Reshaping a nanobody against azurin

A loop of azurin, a small copper protein from Methylobacillus flagellatus, presents a phenylalanine ring at the site this nanobody is designed to cover. Methionines and other phenylalanines join it in a hydrophobic patch with charged residues nearby.

Target sequence: ASNCEVNVSAGDSMAFNTRSIDIPKSCKEFTVNFAHTGTASKAGMGHNWVLARSADVNDLAKAGVEAGIDKNFIPPNDPRVLAYTPLVGGGEKTSVTFKPSILKDGESYSFYCSFAFHSFMMRGTVKLVD

Starting nanobody: EVQLVESGGGLVQPGGSLTLSCAASGFTFRPPFMAWYRQAPGKKRELVAGIETDGTIAYMDSVKGRFTISRDNAKNSVYLQMNSLRAEDTAVYYCATVEILDPNPPIPGTFLWGQGTLVTVSS

Computed backbone of the complex, before any changes:
Amino acid sequence: ASNCEVNVSAGDSMAFNTRSIDIPKSCKEFTVNFAHTGTASKAGMGHNWVLARSADVNDLAKAGVEAGIDKNFIPPNDPRVLAYTPLVGGGEKTSVTFKPSILKDGESYSFYCSFAFHSFMMRGTVKLVD
Amino acid sequence: EVQLVESGGGLVQPGGSLTLSCAASGFTFRPPFMAWYRQAPGKKRELVAGIETDGTIAYMDSVKGRFTISRDNAKNSVYLQMNSLRAEDTAVYYCATVEILDPNPPIPGTFLWGQGTLVTVSS
């Protein structure tokens, strides 16, 4: 994997394999490869990877519950959602590519799982680095 | 010794109602949510409804308008009122939560299930 790509996973214990992701400022594009390493279904223990400003995560998670599973528990067309993968169930994989230029140096960013009730336990930091 | 105990399942005719209860005990830190899952014969478990400590509620689409989740913090209990029951709702219903090992920052322990309560909807 290149410096402009990261592998992130989560399984049936409702936890990401990392609490932080560093994105080199030199990356024109950055890719998150996300895998569900468990066996549970999307409807029971679905996971995804969602990028937002840290201050927006709690409000986005609540709005996502109202949006429902058919919308990946993500409020549609919400500009606070900077990047996301769809929800996946056990054994499934997905990915998202975005431009790091959407992130501003000095601002606080987080990744989280939008599945209902997961974001309290499932979140981490995203930082631009040299 | 964290415990989740479900009750209230039974046999009911289509269109009928049941109330499920889940009593929780043994937690060191308040669980971040409590939820109901179900597992129909030959199917994997799926989320039915859940309630977070801040009152946020989610329902699966097929039960919206028919099921209502509520909680009683004094009794450490959650309830699922199931109305307008259909044959497709036949399943073992499980109460679920996650243990908190450290609240600041939140560190998850084990995802926990009760032993389940059977709901059968049959004419």

All structures and effects described here come from computation, not experiment. At the start, that ring, target Phe117, meets binder Phe33, Leu47, Glu52 and Ala58, while CDR3 lies over target Met14, Phe120 and Met121. Each candidate is made from the current lead, initially this starting design, and compared with it. Substitutions always refer to the binder.

The combination Thr56Lys, Ile107Asp, Pro108Ala and Phe111Leu appears inconsequential for predicted binding. In CDR2, Lys56 trades target Val65 for Lys62. In CDR3, Asp107 forms a salt bridge with target Arg19, Ala108 adds target Met14 and Ala15, and Leu111 gives up Met14. Gains and losses may cancel, and the set is dropped.

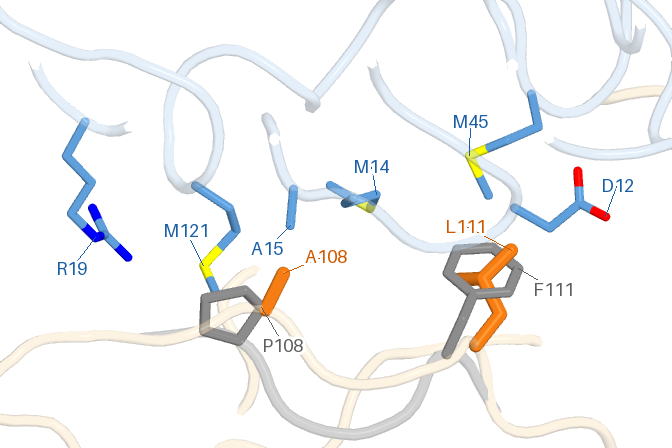
Pro108Ala and Phe111Leu near target Met14, Met45 and Met121, with old side chains gray, new ones orange and target residues blue. The close-ups each come from a single predicted structure, whose polar contacts are dashed; the text follows the consensus of the predictions, so the two can differ.

With Ile107Asp applied alone, binding is predicted to stay about the same. The isoleucine only grazes target Arg19 and Met121, and the aspartate finds no lasting partner, so little seems to be at stake. The current lead stands.

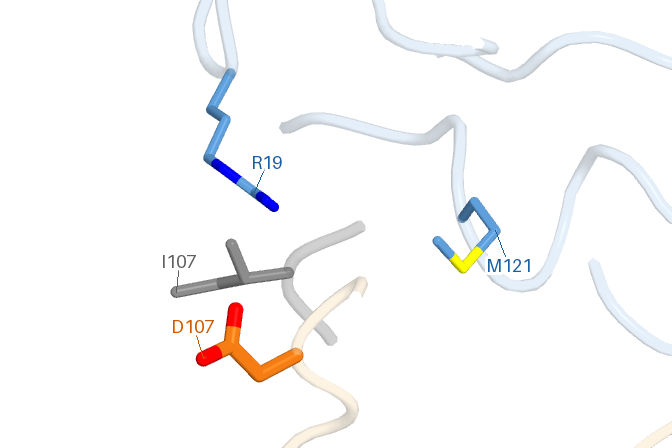
Ile107Asp with target Arg19 and Met121.

Once Gly50Val is introduced, the nanobody is expected to become a weaker binder. This CDR2 glycine hardly reaches target Phe117, whereas valine rests against it. However, binder Ala58 loses that ring, and framework Leu47 loses its backbone hydrogen bond to target Ala43. Added bulk probably displaces the neighbours.

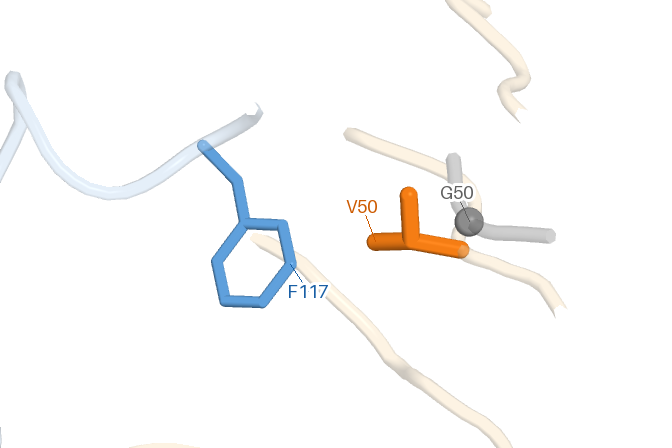
Gly50Val with target Phe117.

Variant Glu52Phe shows a computed loss in affinity. The CDR2 glutamate hydrogen-bonds to the backbone of target Phe117, and phenylalanine offers only nonpolar contact, with target Val65 and Phe117. The binder shifts, and framework Tyr37 lets go of target Gly44. The new packing apparently fails to repay the lost hydrogen bonds.

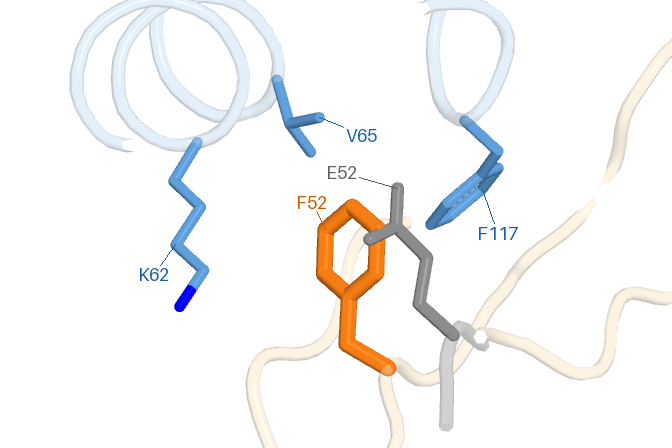
Glu52Phe among target Lys62, Val65 and Phe117.

Modelled binding after Phe33Ile, Ile100Met and Pro108Met deteriorates sharply. In CDR1, Ile33 keeps target Phe117 but loses Met14. In CDR3, Met100 leaves target Met121, while Met108 touches it as the proline did. Removing an aromatic ring from the hydrophobic patch is a plausible cause, though it is not tested separately.

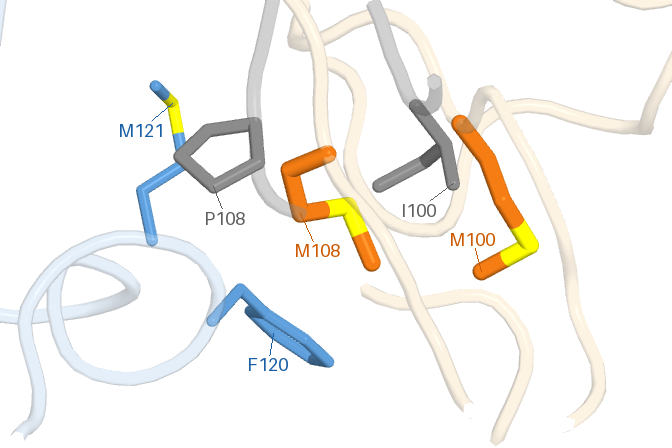
Pro108Met and Ile100Met near target Phe120 and Met121, with the old binder laid onto the new pose.

Ile100Arg appears neutral for predicted binding and is not kept. Contact with target Met121 disappears, and the arginine settles on nothing. Either that contact matters little, or new polar bonds from binder Glu52 and Thr56 to target Lys62 compensate.

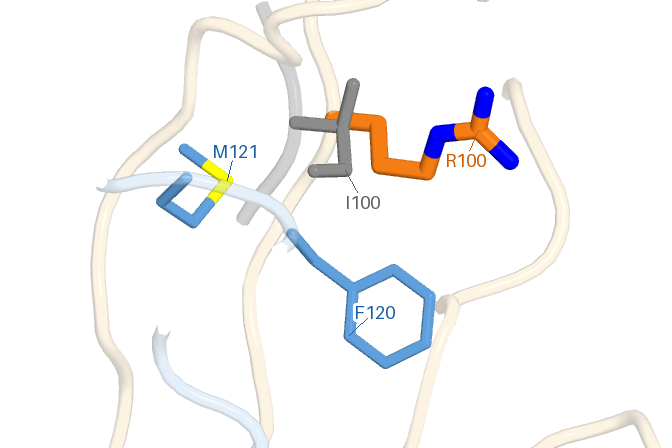
Ile100Arg with target Phe120 and Met121.

With Glu52Phe, Thr53Asp, Thr56Lys and Ile107Asp applied, predicted binding is slightly enhanced, and this candidate becomes the current lead. The binder repositions, and Phe52 lies among target Lys62, Val65, Phe117 and Phe120. Binder Lys56 leaves target Val65 to lean on Lys62 and form a salt bridge with Glu66. The new aspartates at 53 and 107 merely brush target Lys62 and Arg123, respectively. Since Glu52Phe alone is unfavorable, the ring's value seems to depend on the substitutions that accompany it.

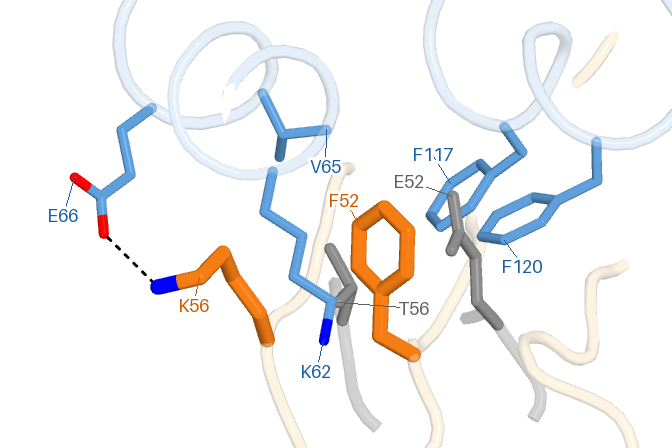
Glu52Phe and Thr56Lys with target Lys62, Val65, Glu66, Phe117 and Phe120.

Once Phe33Val, Asp107Tyr and Gly109Ile are introduced, the nanobody is predicted to bind far more weakly. No reliable complex emerges, so only the old contacts offer clues. Binder Phe33 covers target Phe117, Phe120 and Met121 in the current lead, and CDR3 Gly109 makes a backbone hydrogen bond with Phe120. Shrinking the ring or crowding that backbone could each be costly.

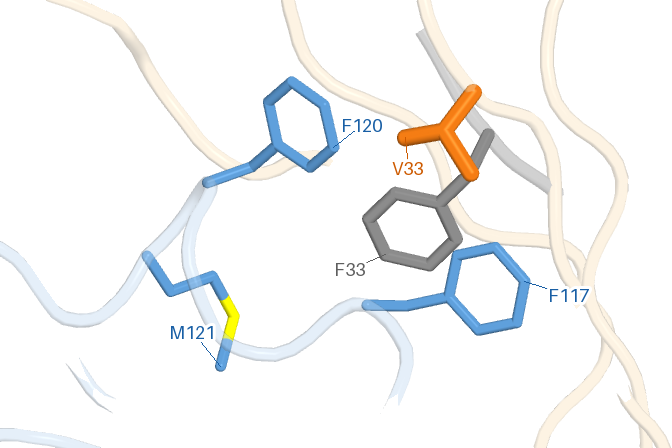
Phe33Val with target Phe117, Phe120 and Met121.

Variant Pro106Ala brings a computed gain in affinity and is carried forward. Both proline and alanine make only glancing contact near target Arg123, but neighbouring binder Pro105 gains a backbone hydrogen bond to that arginine. Removing the proline's constraint may let CDR3 settle better, an example of how a residue can matter while touching little itself.

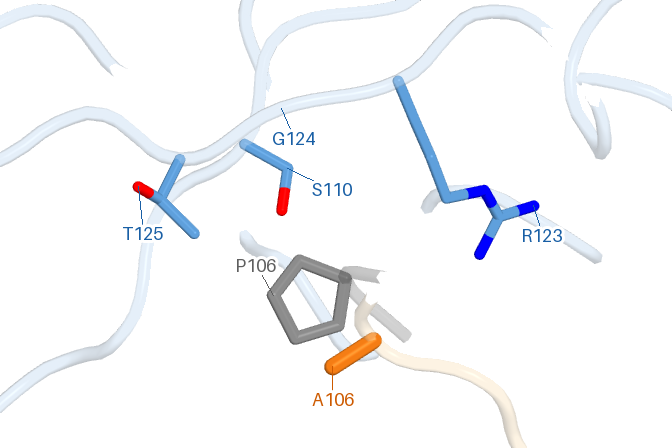
Pro106Ala near target Arg123 and Thr125.

Predicted binding after Pro105Gly deteriorates. The backbone hydrogen bond to target Arg123 survives, but the proline's contact with target Phe120 is gone. In this version of the loop, the lost packing and glycine's extra flexibility may go uncompensated.

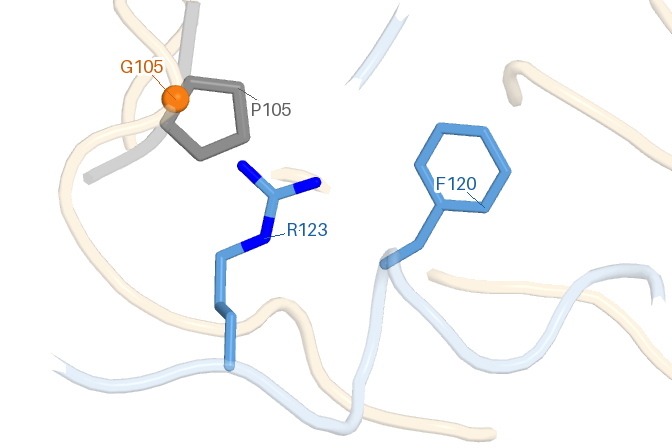
Pro105Gly with target Phe120 and Arg123.

The set Gly50Ile, Phe52Glu, Gly109Leu and Phe111Gln appears severely detrimental to predicted binding, and the binder cannot be placed with confidence. Polar side chains replace the rings of Phe52, which lay on target Val65 and Phe117, and Phe111, which lay on target Met14 and Met121. Both glycines also acquire bulk close to the target. Any of these could contribute.

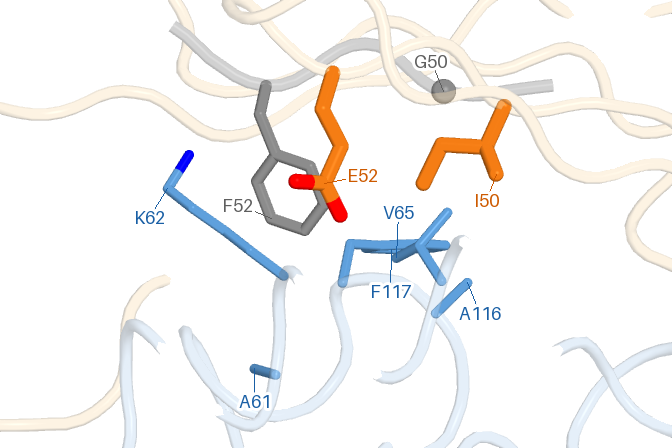
Phe52Glu and Gly50Ile with target Lys62, Val65 and Phe117.

With Phe52Glu, Asp53Thr, Pro105Asp and Asp107Leu applied, computed binding is greatly reduced. Binder Glu52 takes over the salt bridge to target Lys62 that Asp53 makes in the current lead, but loses target Val65. Binder Asp105 abandons target Phe120 and Arg123 to pair with Arg19, and binder Leu107 meets target Arg19 and Met121. The nanobody moves, pulling its Phe33 off target Met121 and its Leu47 off target Phe117. New salt bridges seem a poor exchange for this central packing.

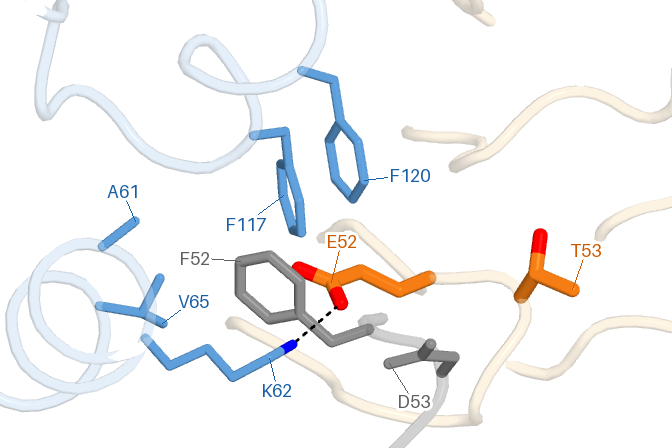
Phe52Glu and Asp53Thr with target Lys62, Val65, Phe117 and Phe120.

Once Pro105Gly, Pro108Ala and Phe111Leu are introduced, the nanobody is expected to become a tighter binder, making this the current lead. Its Gly105 has no stable contact, Ala108 keeps target Met121 while releasing Arg19 and Arg123, and Leu111 preserves the packing on target Met14 and Met121. Framework Tyr37 gains target Met45, and framework Trp113 gains Met14. Smaller CDR3 side chains may let the framework approach the methionines. Pro105Gly is unfavorable alone, so its companions either outweigh or alter its effect.

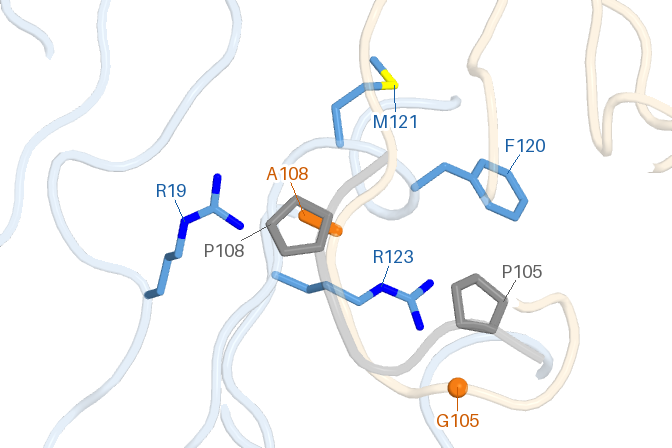
Pro108Ala and Pro105Gly near target Arg19, Phe120, Met121 and Arg123.

The variant combining Phe52Glu, Lys56Thr and Ala58Val shows a predicted loss in affinity. In CDR2, Val58 adds target Val65 and Ala116, but Glu52 loses the ring's packing against target Lys62 and Val65, and Thr56 cannot form the salt bridge to target Glu66. The binder shifts, and its Phe33 leaves target Phe120 and Met121. The valine's wider reach apparently cannot cover these losses.

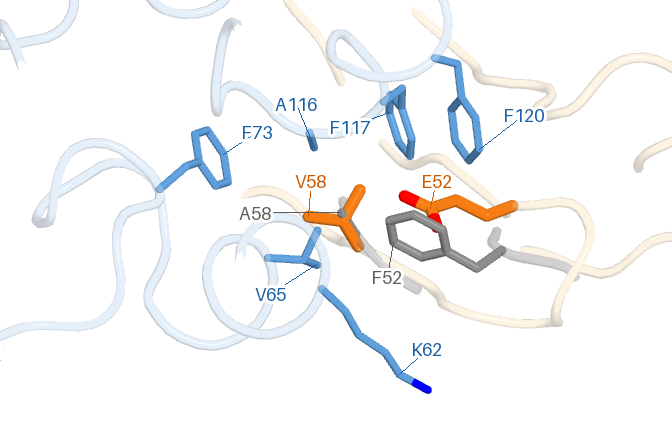
Phe52Glu and Ala58Val with target Val65, Phe73, Ala116 and Phe117.

Modelled binding after Phe52Glu, Lys56Thr, Ala106Pro and Asp107Ile deteriorates. All restore starting residues. Binder Glu52 and Thr56 make polar bonds to target Lys62, while Pro106 reaches target Arg19 and Ile107 reaches target Phe120 and Met121. Yet the bridge to target Glu66 is lost, and the repositioned binder lifts its Tyr37 off target Met14 and Met45, which may outweigh those gains.

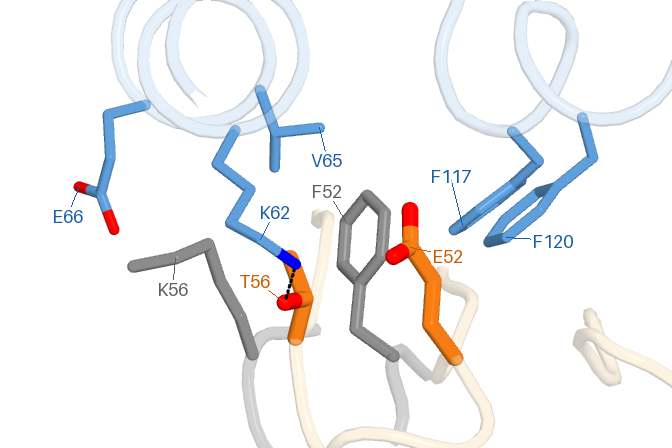
Phe52Glu and Lys56Thr with target Lys62, Glu66 and Phe117.

The combination Phe52Glu, Ala58Val, Asp102Ser and Ala108Pro appears detrimental to predicted binding. Binder Val58 adds target Ala116, binder Pro108 adds target Arg123, and CDR3 position 102 has no steady partner either way. Binder Glu52 pairs with target Lys62 but gives up Val65 and Phe120, and binder Lys56, though unchanged, loses target Glu66. This suggests that the ring at 52 helps position the lysine.

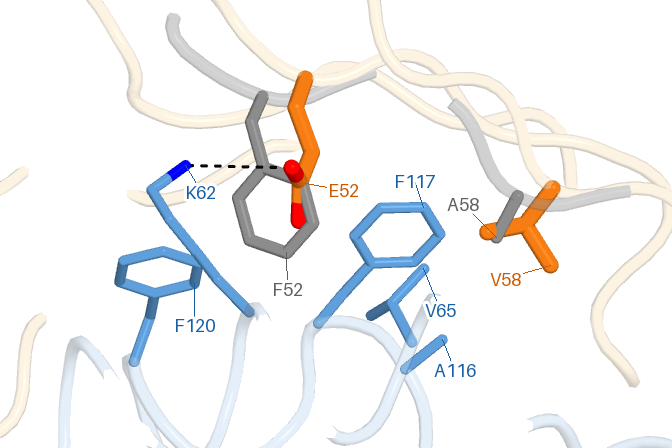
Phe52Glu and Ala58Val with target Lys62, Val65, Ala116, Phe117 and Phe120.

The best design overall carries Glu52Phe, Thr53Asp, Thr56Lys, Pro105Gly, Pro106Ala, Ile107Asp, Pro108Ala and Phe111Leu. It is predicted to bind far better than the start, and its interface is modelled with confidence.

Final sequence: EVQLVESGGGLVQPGGSLTLSCAASGFTFRPPFMAWYRQAPGKKRELVAGIFDDGKIAYMDSVKGRFTISRDNAKNSVYLQMNSLRAEDTAVYYCATVEILDPNGADAGTLLWGQGTLVTVSS

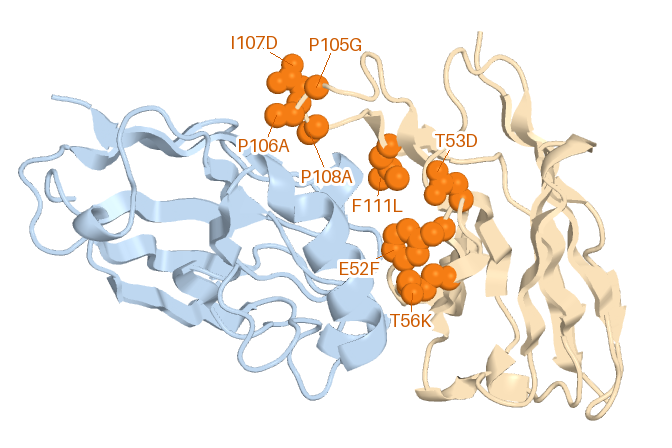
The final complex, with azurin pale blue, the nanobody pale orange and side chains that differ from the start as orange spheres.

Against azurin, the predictions favor close nonpolar coverage of the hydrophobic patch. Aromatic rings at binder positions 33 and 52 cover target Phe117 and Phe120, with framework Leu47 also on Phe117, while binder Tyr37, Leu111 and Trp113 cover the methionines. Complementary charges suit the edge, where binder Asp54 pairs with target Lys62 and binder Lys56 with target Glu66. The ring at 52 is favored only in combination, here in a group that includes Lys56.

In CDR3, the predictions favor alanine at 106, and glycine at 105 when accompanied by alanine at 108 and leucine at 111. They disfavor a bulky residue at binder position 50. On the less direct evidence of combined substitutions, they also argue against shrinking binder Phe33, enlarging Gly109, whose backbone bonds to target Phe120, or returning position 52 to glutamate once the interface has formed around its ring.